# Recognizing a helical surface of MarR

A protein that docks against the side of a helix must deal with a mixed surface, where small hydrocarbon patches lie among amides and charged groups. Covering the hydrocarbon releases ordered water, but burying a polar group without a partner costs energy. This is the problem facing a 76-residue minibinder directed at MarR, a DNA-binding transcriptional repressor from Oceanospirillales.

Target sequence, possibly a single domain of the protein: MENNLYFLLNTAQQTLFRQVDQQALQLVGVSAAQITALHHLQSMNGCMQADLGDALGLGKAATSGMVSRLEKNGLVKRLPSPTDGRGYKLMLTEDGEKAIVRSRPLLNQLNVILEDGFKESELVVIRRFMHTVVDKLTAE

Starting binder: SPYDFDPNSEKSMRKALKALQKGLRKAKKAIIENGSEEAAKRYIFLLEIMKSLIKAARASGAEKLRKEALNFLINL

All structures and binding outcomes here come from computational prediction, and none is measured.

The site centers on the target's helical stretch from Lys98 to Glu115, continuing into a loop at Asp116 and Gly117, with Gln26 and Leu27 nearby. The binder's second helix lies along it, flanked by the first and third. Each step edits the parent sequence, meaning the best design so far. Edits always refer to binder residues.

## 1. Positions 51 and 73

After p.Lys51Asn/p.Leu73Ile, the binder is predicted to hold the target more loosely than the parent sequence does. In helix 2, Lys51 lies against target Val112 and forms a salt bridge with Glu115; the shorter, neutral asparagine keeps only the Val112 contact. In helix 3, Ile73 retains the leucine's contacts with target Gln109 and Ile113 but loses Val112. Either loss could be responsible, and the parent stays.

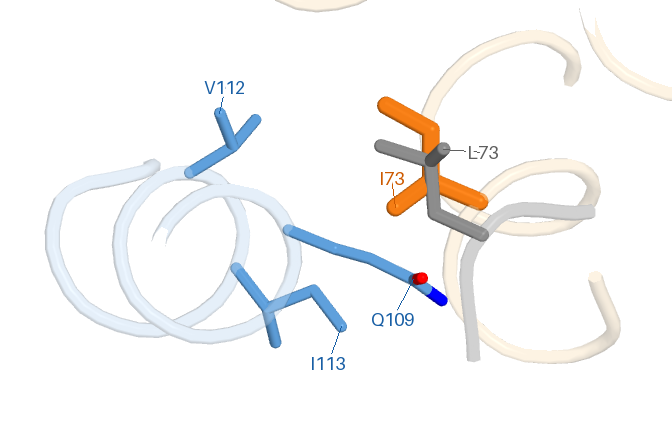
The p.Leu73Ile edit beside target Gln109, Val112 and Ile113, with the old side chain gray, the new one orange and target residues blue. Dashes in these pictures mark polar contacts in a single prediction; a bond that most other predictions lack is treated as absent in the text.

## 2. Positions 31 and 76

The p.Ile31Phe/p.Leu76Arg variant is likely to bind far less avidly than the parent. Ile31, in helix 1, normally touches target Leu27 and Pro105, while the terminal Leu76 rests against Gln109. The variant cannot be placed reliably on the target, so its contacts are unknown. A bulky ring or a new charge may be to blame.

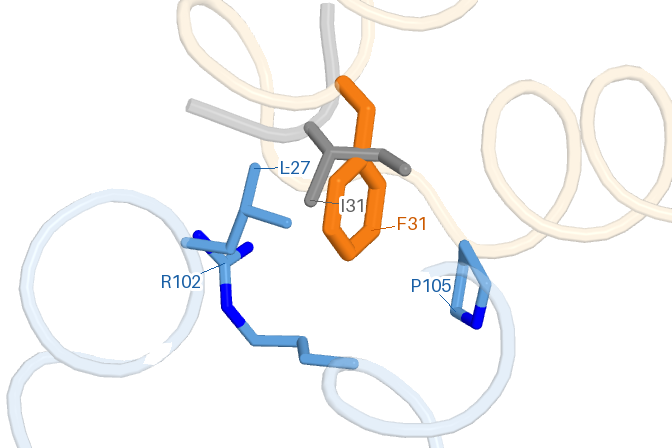
The p.Ile31Phe edit near target Leu27, Arg102 and Pro105.

## 3. Position 40

The expectation is that p.Ala40Leu weakens binding. Ala40, in helix 2, sets its methyl group against target Pro105, whereas leucine meets Arg102 instead. Binder Leu47 picks up Pro105, but Lys28 and Ile32 lose target Leu27, and Ile31 loses a backbone hydrogen bond with Arg102. Leucine's shape seems to unsettle the neighboring first helix.

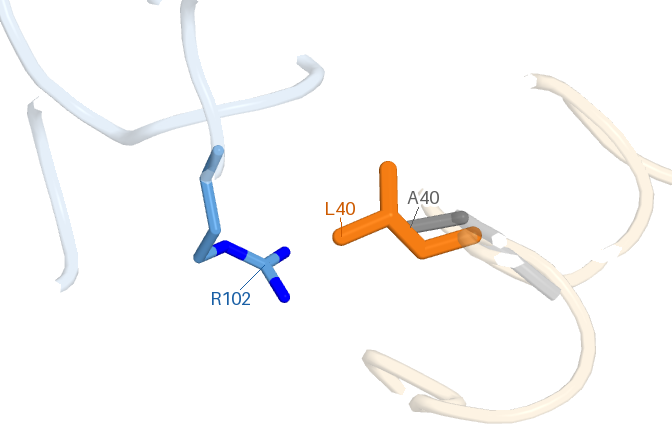
The p.Ala40Leu edit beside target Arg102, with the old binder superimposed on the new pose.

## 4. Positions 47 and 76

With p.Leu47Phe/p.Leu76Val, the modelled grip on the target is much looser than the parent's. Leu47, midway along helix 2, lies against target Asn108 and Gln109, and Leu76 also meets Gln109. One side chain grows and the other shrinks, and no dependable arrangement of the complex emerges. This step alone cannot separate their effects.

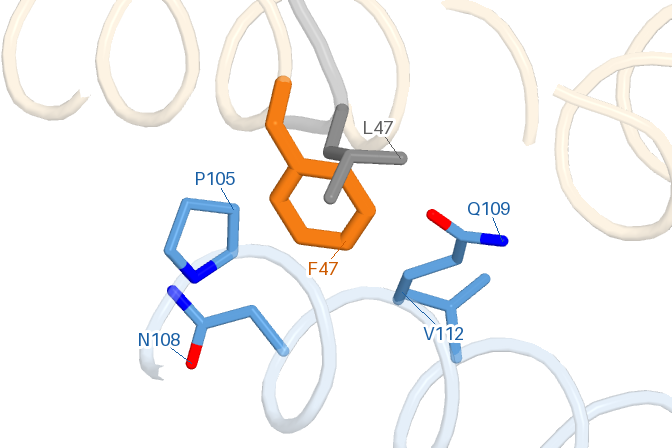
The p.Leu47Phe edit among target Pro105, Asn108, Gln109 and Val112.

## 5. Positions 32 and 74

The p.Ile32Glu/p.Ile74Ala variant is expected to bind less avidly than the parent. In helix 1, Ile32 covers target Gln26 and Leu27; glutamate keeps only Leu27, and binder Lys28 loses its hydrogen bond to Gln26. In helix 3, alanine scarcely reaches target Ile113, which Ile74 contacts. Both edits remove hydrocarbon from the interface, a plausible cause of the decline.

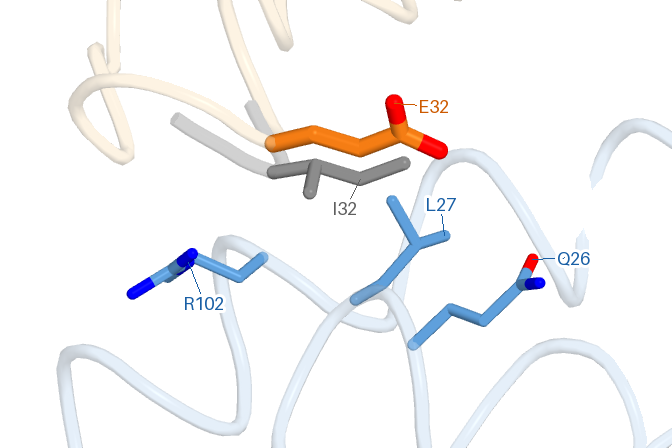
The p.Ile32Glu edit near target Gln26, Leu27 and Arg102.

## 6. Positions 28 and 47

The prediction is that p.Lys28Arg/p.Leu47Glu weakens binding severely. The parent's Lys28 hydrogen-bonds to target Gln26 and touches Leu27, and its Leu47 meets Asn108 and Gln109. The variant has no trustworthy docked structure. Arginine preserves the charge at 28, so the costly burial of a carboxylate at 47 is the likelier cause, though that remains an inference.

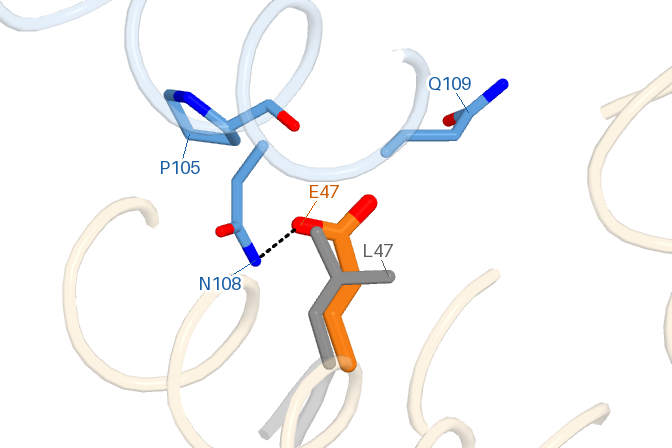
The p.Leu47Glu edit near target Pro105, Asn108 and Gln109.

## 7. Positions 9 and 54

After p.Ser9Asp/p.Ile54Leu, the binder is predicted to hold on more tightly than the parent does. Position 9, in a loop, has no persistent target contact with either residue. Position 54, in helix 2, only grazes target Val112 and Asp116 before and after. Elsewhere, binder Leu70 gains target Ile113, while Leu73 stops nestling against Gln109. These small shifts do not clearly explain the gain. Both edits are carried forward in the new parent sequence.

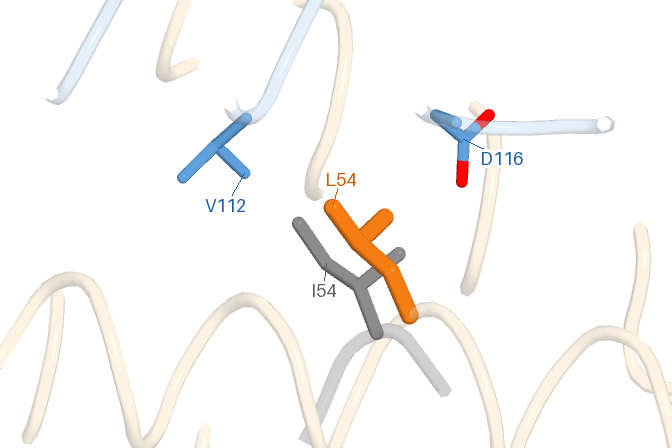
The p.Ile54Leu edit near target Val112 and Asp116.

## 8. Position 73

The p.Leu73Lys variant is likely to bind far less avidly than the parent. Leu73 covers target Val112 and Ile113 and shares a backbone hydrogen bond with Gln109. With lysine, the binder's placement becomes uncertain. This single edit suggests that the hydrophobic patch will not accept a charged amine in place of a nonpolar partner.

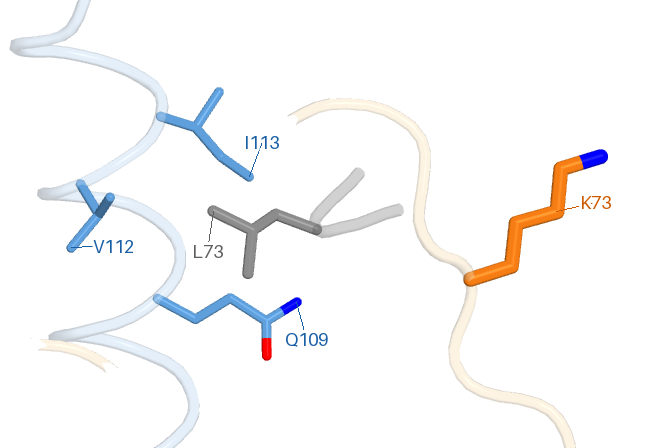
The p.Leu73Lys edit near target Gln109, Val112 and Ile113, with the variant superimposed on the earlier design's pose.

## 9. Positions 44 and 51

The model indicates that p.Ile44Lys/p.Lys51Asp greatly weakens binding. In the parent, Ile44 of helix 2 fits against target Arg104, Pro105 and Asn108, and Lys51 pairs with Glu115. No reliable complex is obtained for the variant. Each edit would bring like charges together, lysine near Arg104 and aspartate near Glu115, so either could do the damage.

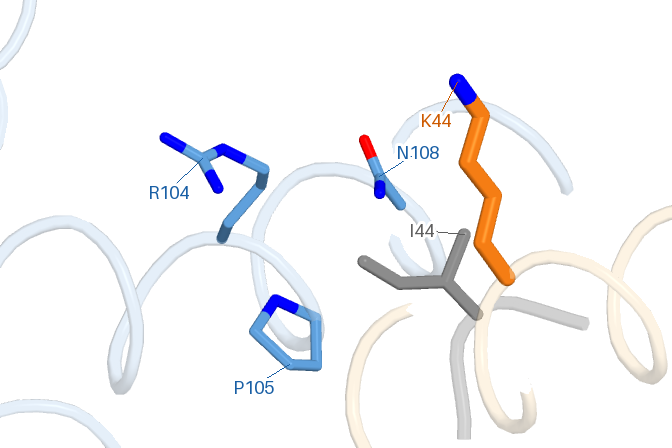
The p.Ile44Lys edit near target Arg104, Pro105 and Asn108.

## 10. Position 48

With p.Glu48Gln, the computed hold on the target is tighter than the parent's. Glu48, in helix 2, has no lasting partner on the target, but glutamine forms a hydrogen bond with Asn108. An amide can both donate and accept hydrogen bonds and is cheaper to desolvate than a carboxylate, which may explain the benefit. Although binder Glu37 loses target Val101, this variant becomes the parent sequence.

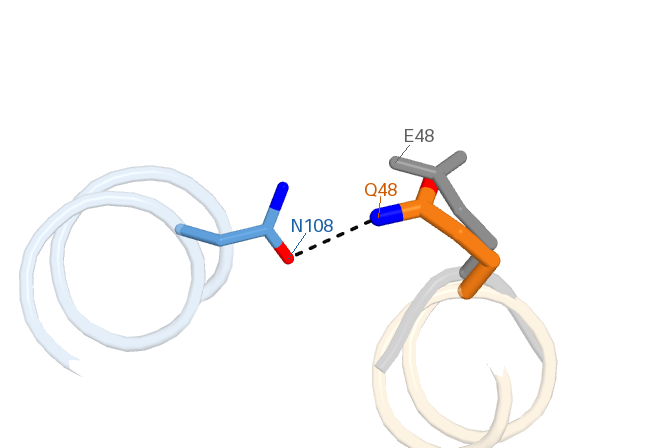
The p.Glu48Gln edit beside target Asn108.

## 11. Position 51

The p.Lys51Met variant is expected to bind less avidly than the parent. Methionine resembles the hydrocarbon stem of lysine and preserves the contact with target Val112, but it cannot form the salt bridge with Glu115. With no other contact changing, the ion pair appears to matter, in keeping with the variants carrying asparagine or aspartate here.

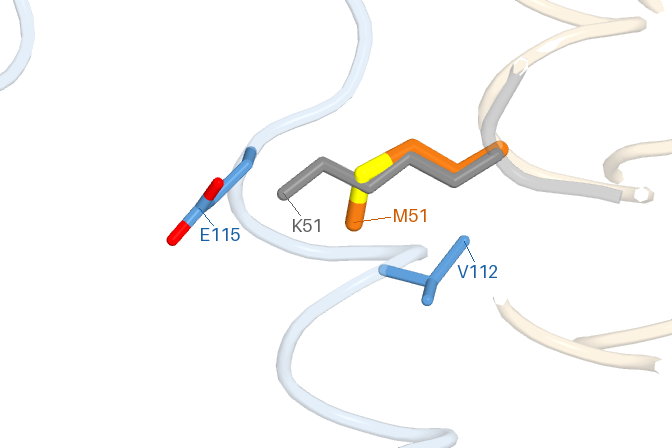
The p.Lys51Met edit near target Val112 and Glu115.

## 12. Position 47

The prediction is that p.Leu47Ala weakens binding sharply. Leucine lies snugly against target Asn108 and Gln109, whereas alanine only brushes Asn108 and Val112. Binder Glu37 recovers target Val101, and Ile31 gains a backbone hydrogen bond with Arg102. These peripheral contacts evidently cannot offset what is probably a gap at the center of the interface.

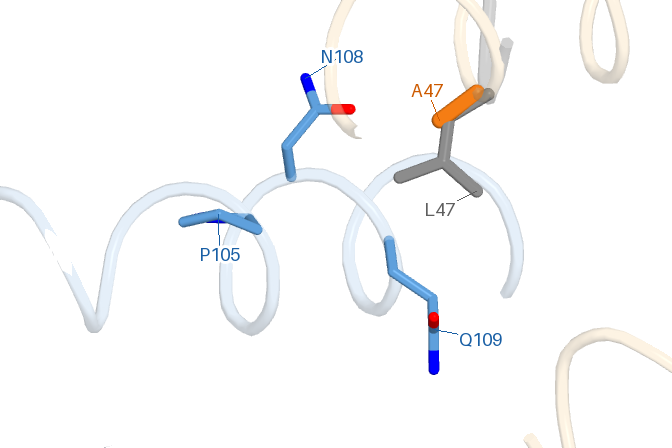
The p.Leu47Ala edit near target Pro105, Asn108 and Gln109.

## 13. Positions 43 and 44

After p.Tyr43Arg/p.Ile44Val, the binder is predicted to hold on about as tightly as the parent does. In helix 2, arginine reproduces the tyrosine's contact with target Pro105 and its hydrogen bond to Gln109, though it lies less closely against the latter. Valine keeps target Arg104 and Pro105 but falls short of Asn108. Helix 2 gains contacts with target Lys98 and Val101 as helix 1 loses some with Leu27 and Pro105. The changes may cancel, and the parent is retained.

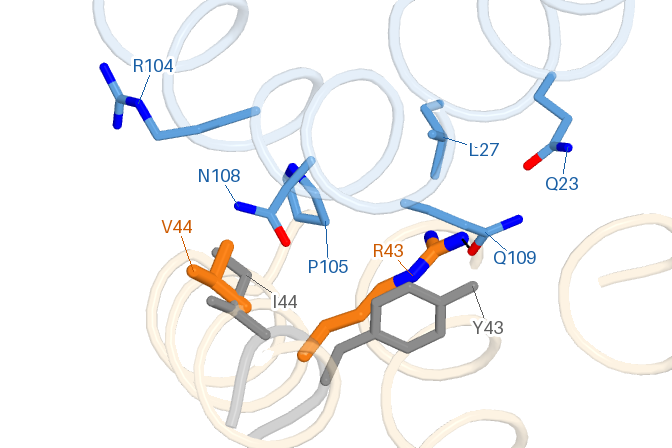
The p.Tyr43Arg/p.Ile44Val edits among target Gln23, Leu27, Arg104, Pro105, Asn108 and Gln109.

## 14. Positions 32 and 40

The p.Ile32Gln/p.Ala40Ile variant is likely to bind about as well as the parent. Gln32 largely withdraws from target Gln26 and Leu27. Ile40, unlike the leucine tried earlier, keeps target Pro105, and it adds Val101 and Arg102. A gain at one position may mask a loss at the other, but shape seems to matter at 40 more than size alone. Neither edit is kept.

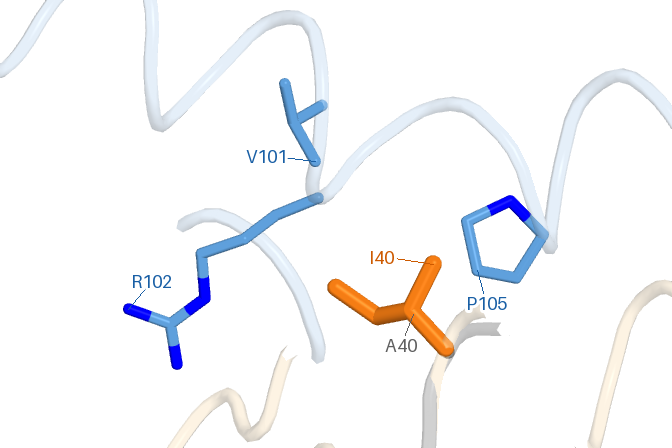
The p.Ala40Ile edit beside target Val101, Arg102 and Pro105.

## 15. Position 47

On its own, p.Leu47Phe is expected to weaken binding drastically. In place of leucine's fit against target Asn108 and Gln109, there is no credible binding arrangement. The rigid ring is presumably too large or the wrong shape for this space. This edit could by itself account for the result of step 4, leaving the effect of valine at 76 unknown.

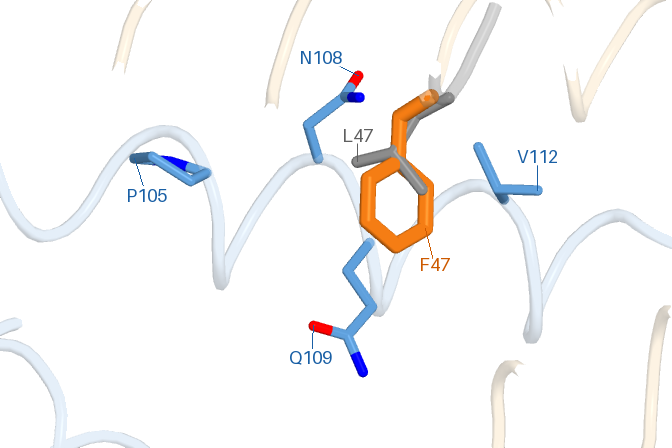
The p.Leu47Phe edit, made alone, among target Pro105, Asn108, Gln109 and Val112.

## 16. Positions 43 and 58

With p.Tyr43Met/p.Arg58Met, the modelled grip is tighter than the parent's. Both positions are in helix 2. Met43 keeps target Pro105 but gives up the tyrosine's interactions with Gln109, including the hydrogen bond. Met58 still touches target Gly117, without arginine's hydrogen bond to its backbone. Binder Glu37 gains target Val101 and Leu76 gains Gln109, while Lys28 and Ile32 lose Leu27.

Flexible, nonpolar methionines may settle against these surfaces at a lower desolvation cost, but the contacts do not establish why the pair helps or which edit contributes more. Both enter the parent sequence.

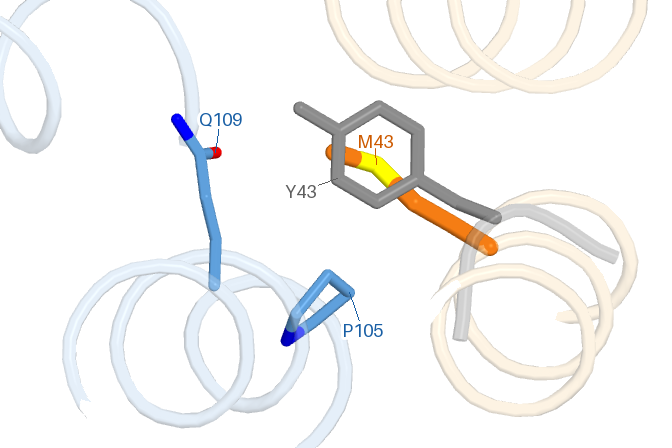
The p.Tyr43Met edit near target Pro105 and Gln109.

## 17. Positions 37 and 47

The p.Glu37Trp/p.Leu47Met variant is likely to bind far less avidly than the parent. Trp37, in helix 2, touches target Val101 just as glutamate does. Met47 keeps target Asn108 and Gln109 but trades Pro105 for Val112. Around it, binder Ile44 and Gln48 lose their contacts with Asn108, and Leu73 loses Val112. This pattern suggests that unbranched methionine disturbs the central fit, although tryptophan may share the blame.

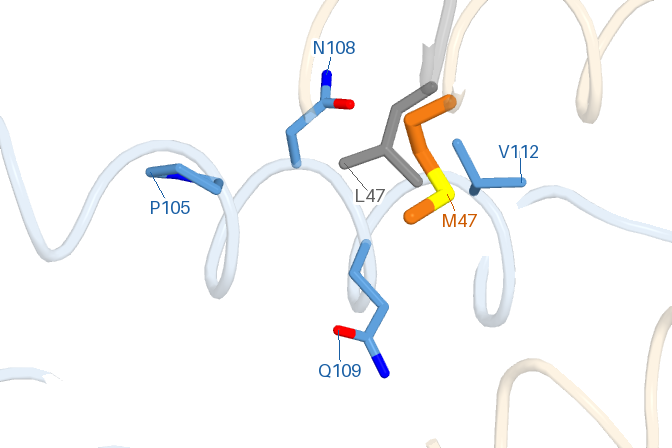
The p.Leu47Met edit among target Pro105, Asn108, Gln109 and Val112.

## The resulting design

The best design overall is that of step 16, carrying p.Ser9Asp/p.Tyr43Met/p.Glu48Gln/p.Ile54Leu/p.Arg58Met. It is predicted to bind far better than the starting binder, and its interface is modelled with confidence.

Final binder: SPYDFDPNDEKSMRKALKALQKGLRKAKKAIIENGSEEAAKRMIFLLQIMKSLLKAAMASGAEKLRKEALNFLINL

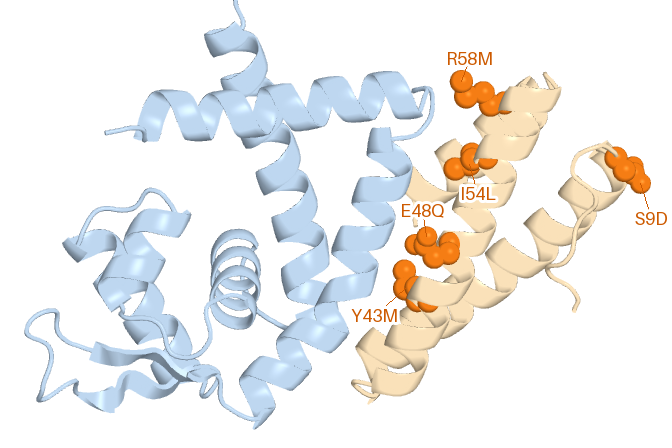
The whole final complex, with the target pale blue, the binder pale orange and the side chains that differ from the start shown as orange spheres.

## What the target asks of a binder

The predictions favor an aliphatic core on the binder's second and third helices. Leu47 fits against target Pro105, Asn108 and Gln109, and every variant that replaces it fares far worse. Leu73 covers target Val112 and Ile113, supported by Leu70 and Ile74. Ile44 meets target Arg104, Pro105 and Asn108, while Ile31 and Ile32 of the first helix extend the cover to Leu27 and Gln26.

Polar groups are favored where they meet a suitable partner: binder Lys51 with target Glu115, and a neutral Gln48 with target Asn108. The salt bridge from binder Arg66 to target Asp116 is also present in the final design, though untested. The hydrogen bonds from binder positions 43 and 58 appear dispensable, since methionines there are favored as a pair. Asp9 and Leu54 likewise help together, for unclear reasons.

The predictions argue against enlarging or trimming Leu47, placing leucine at 40, removing the positive charge at 51, and introducing charge at 73 or, on the evidence of paired edits, at 44 and 47. Above all, they favor a close hydrocarbon fit along the target helix, with matched polar groups beside it.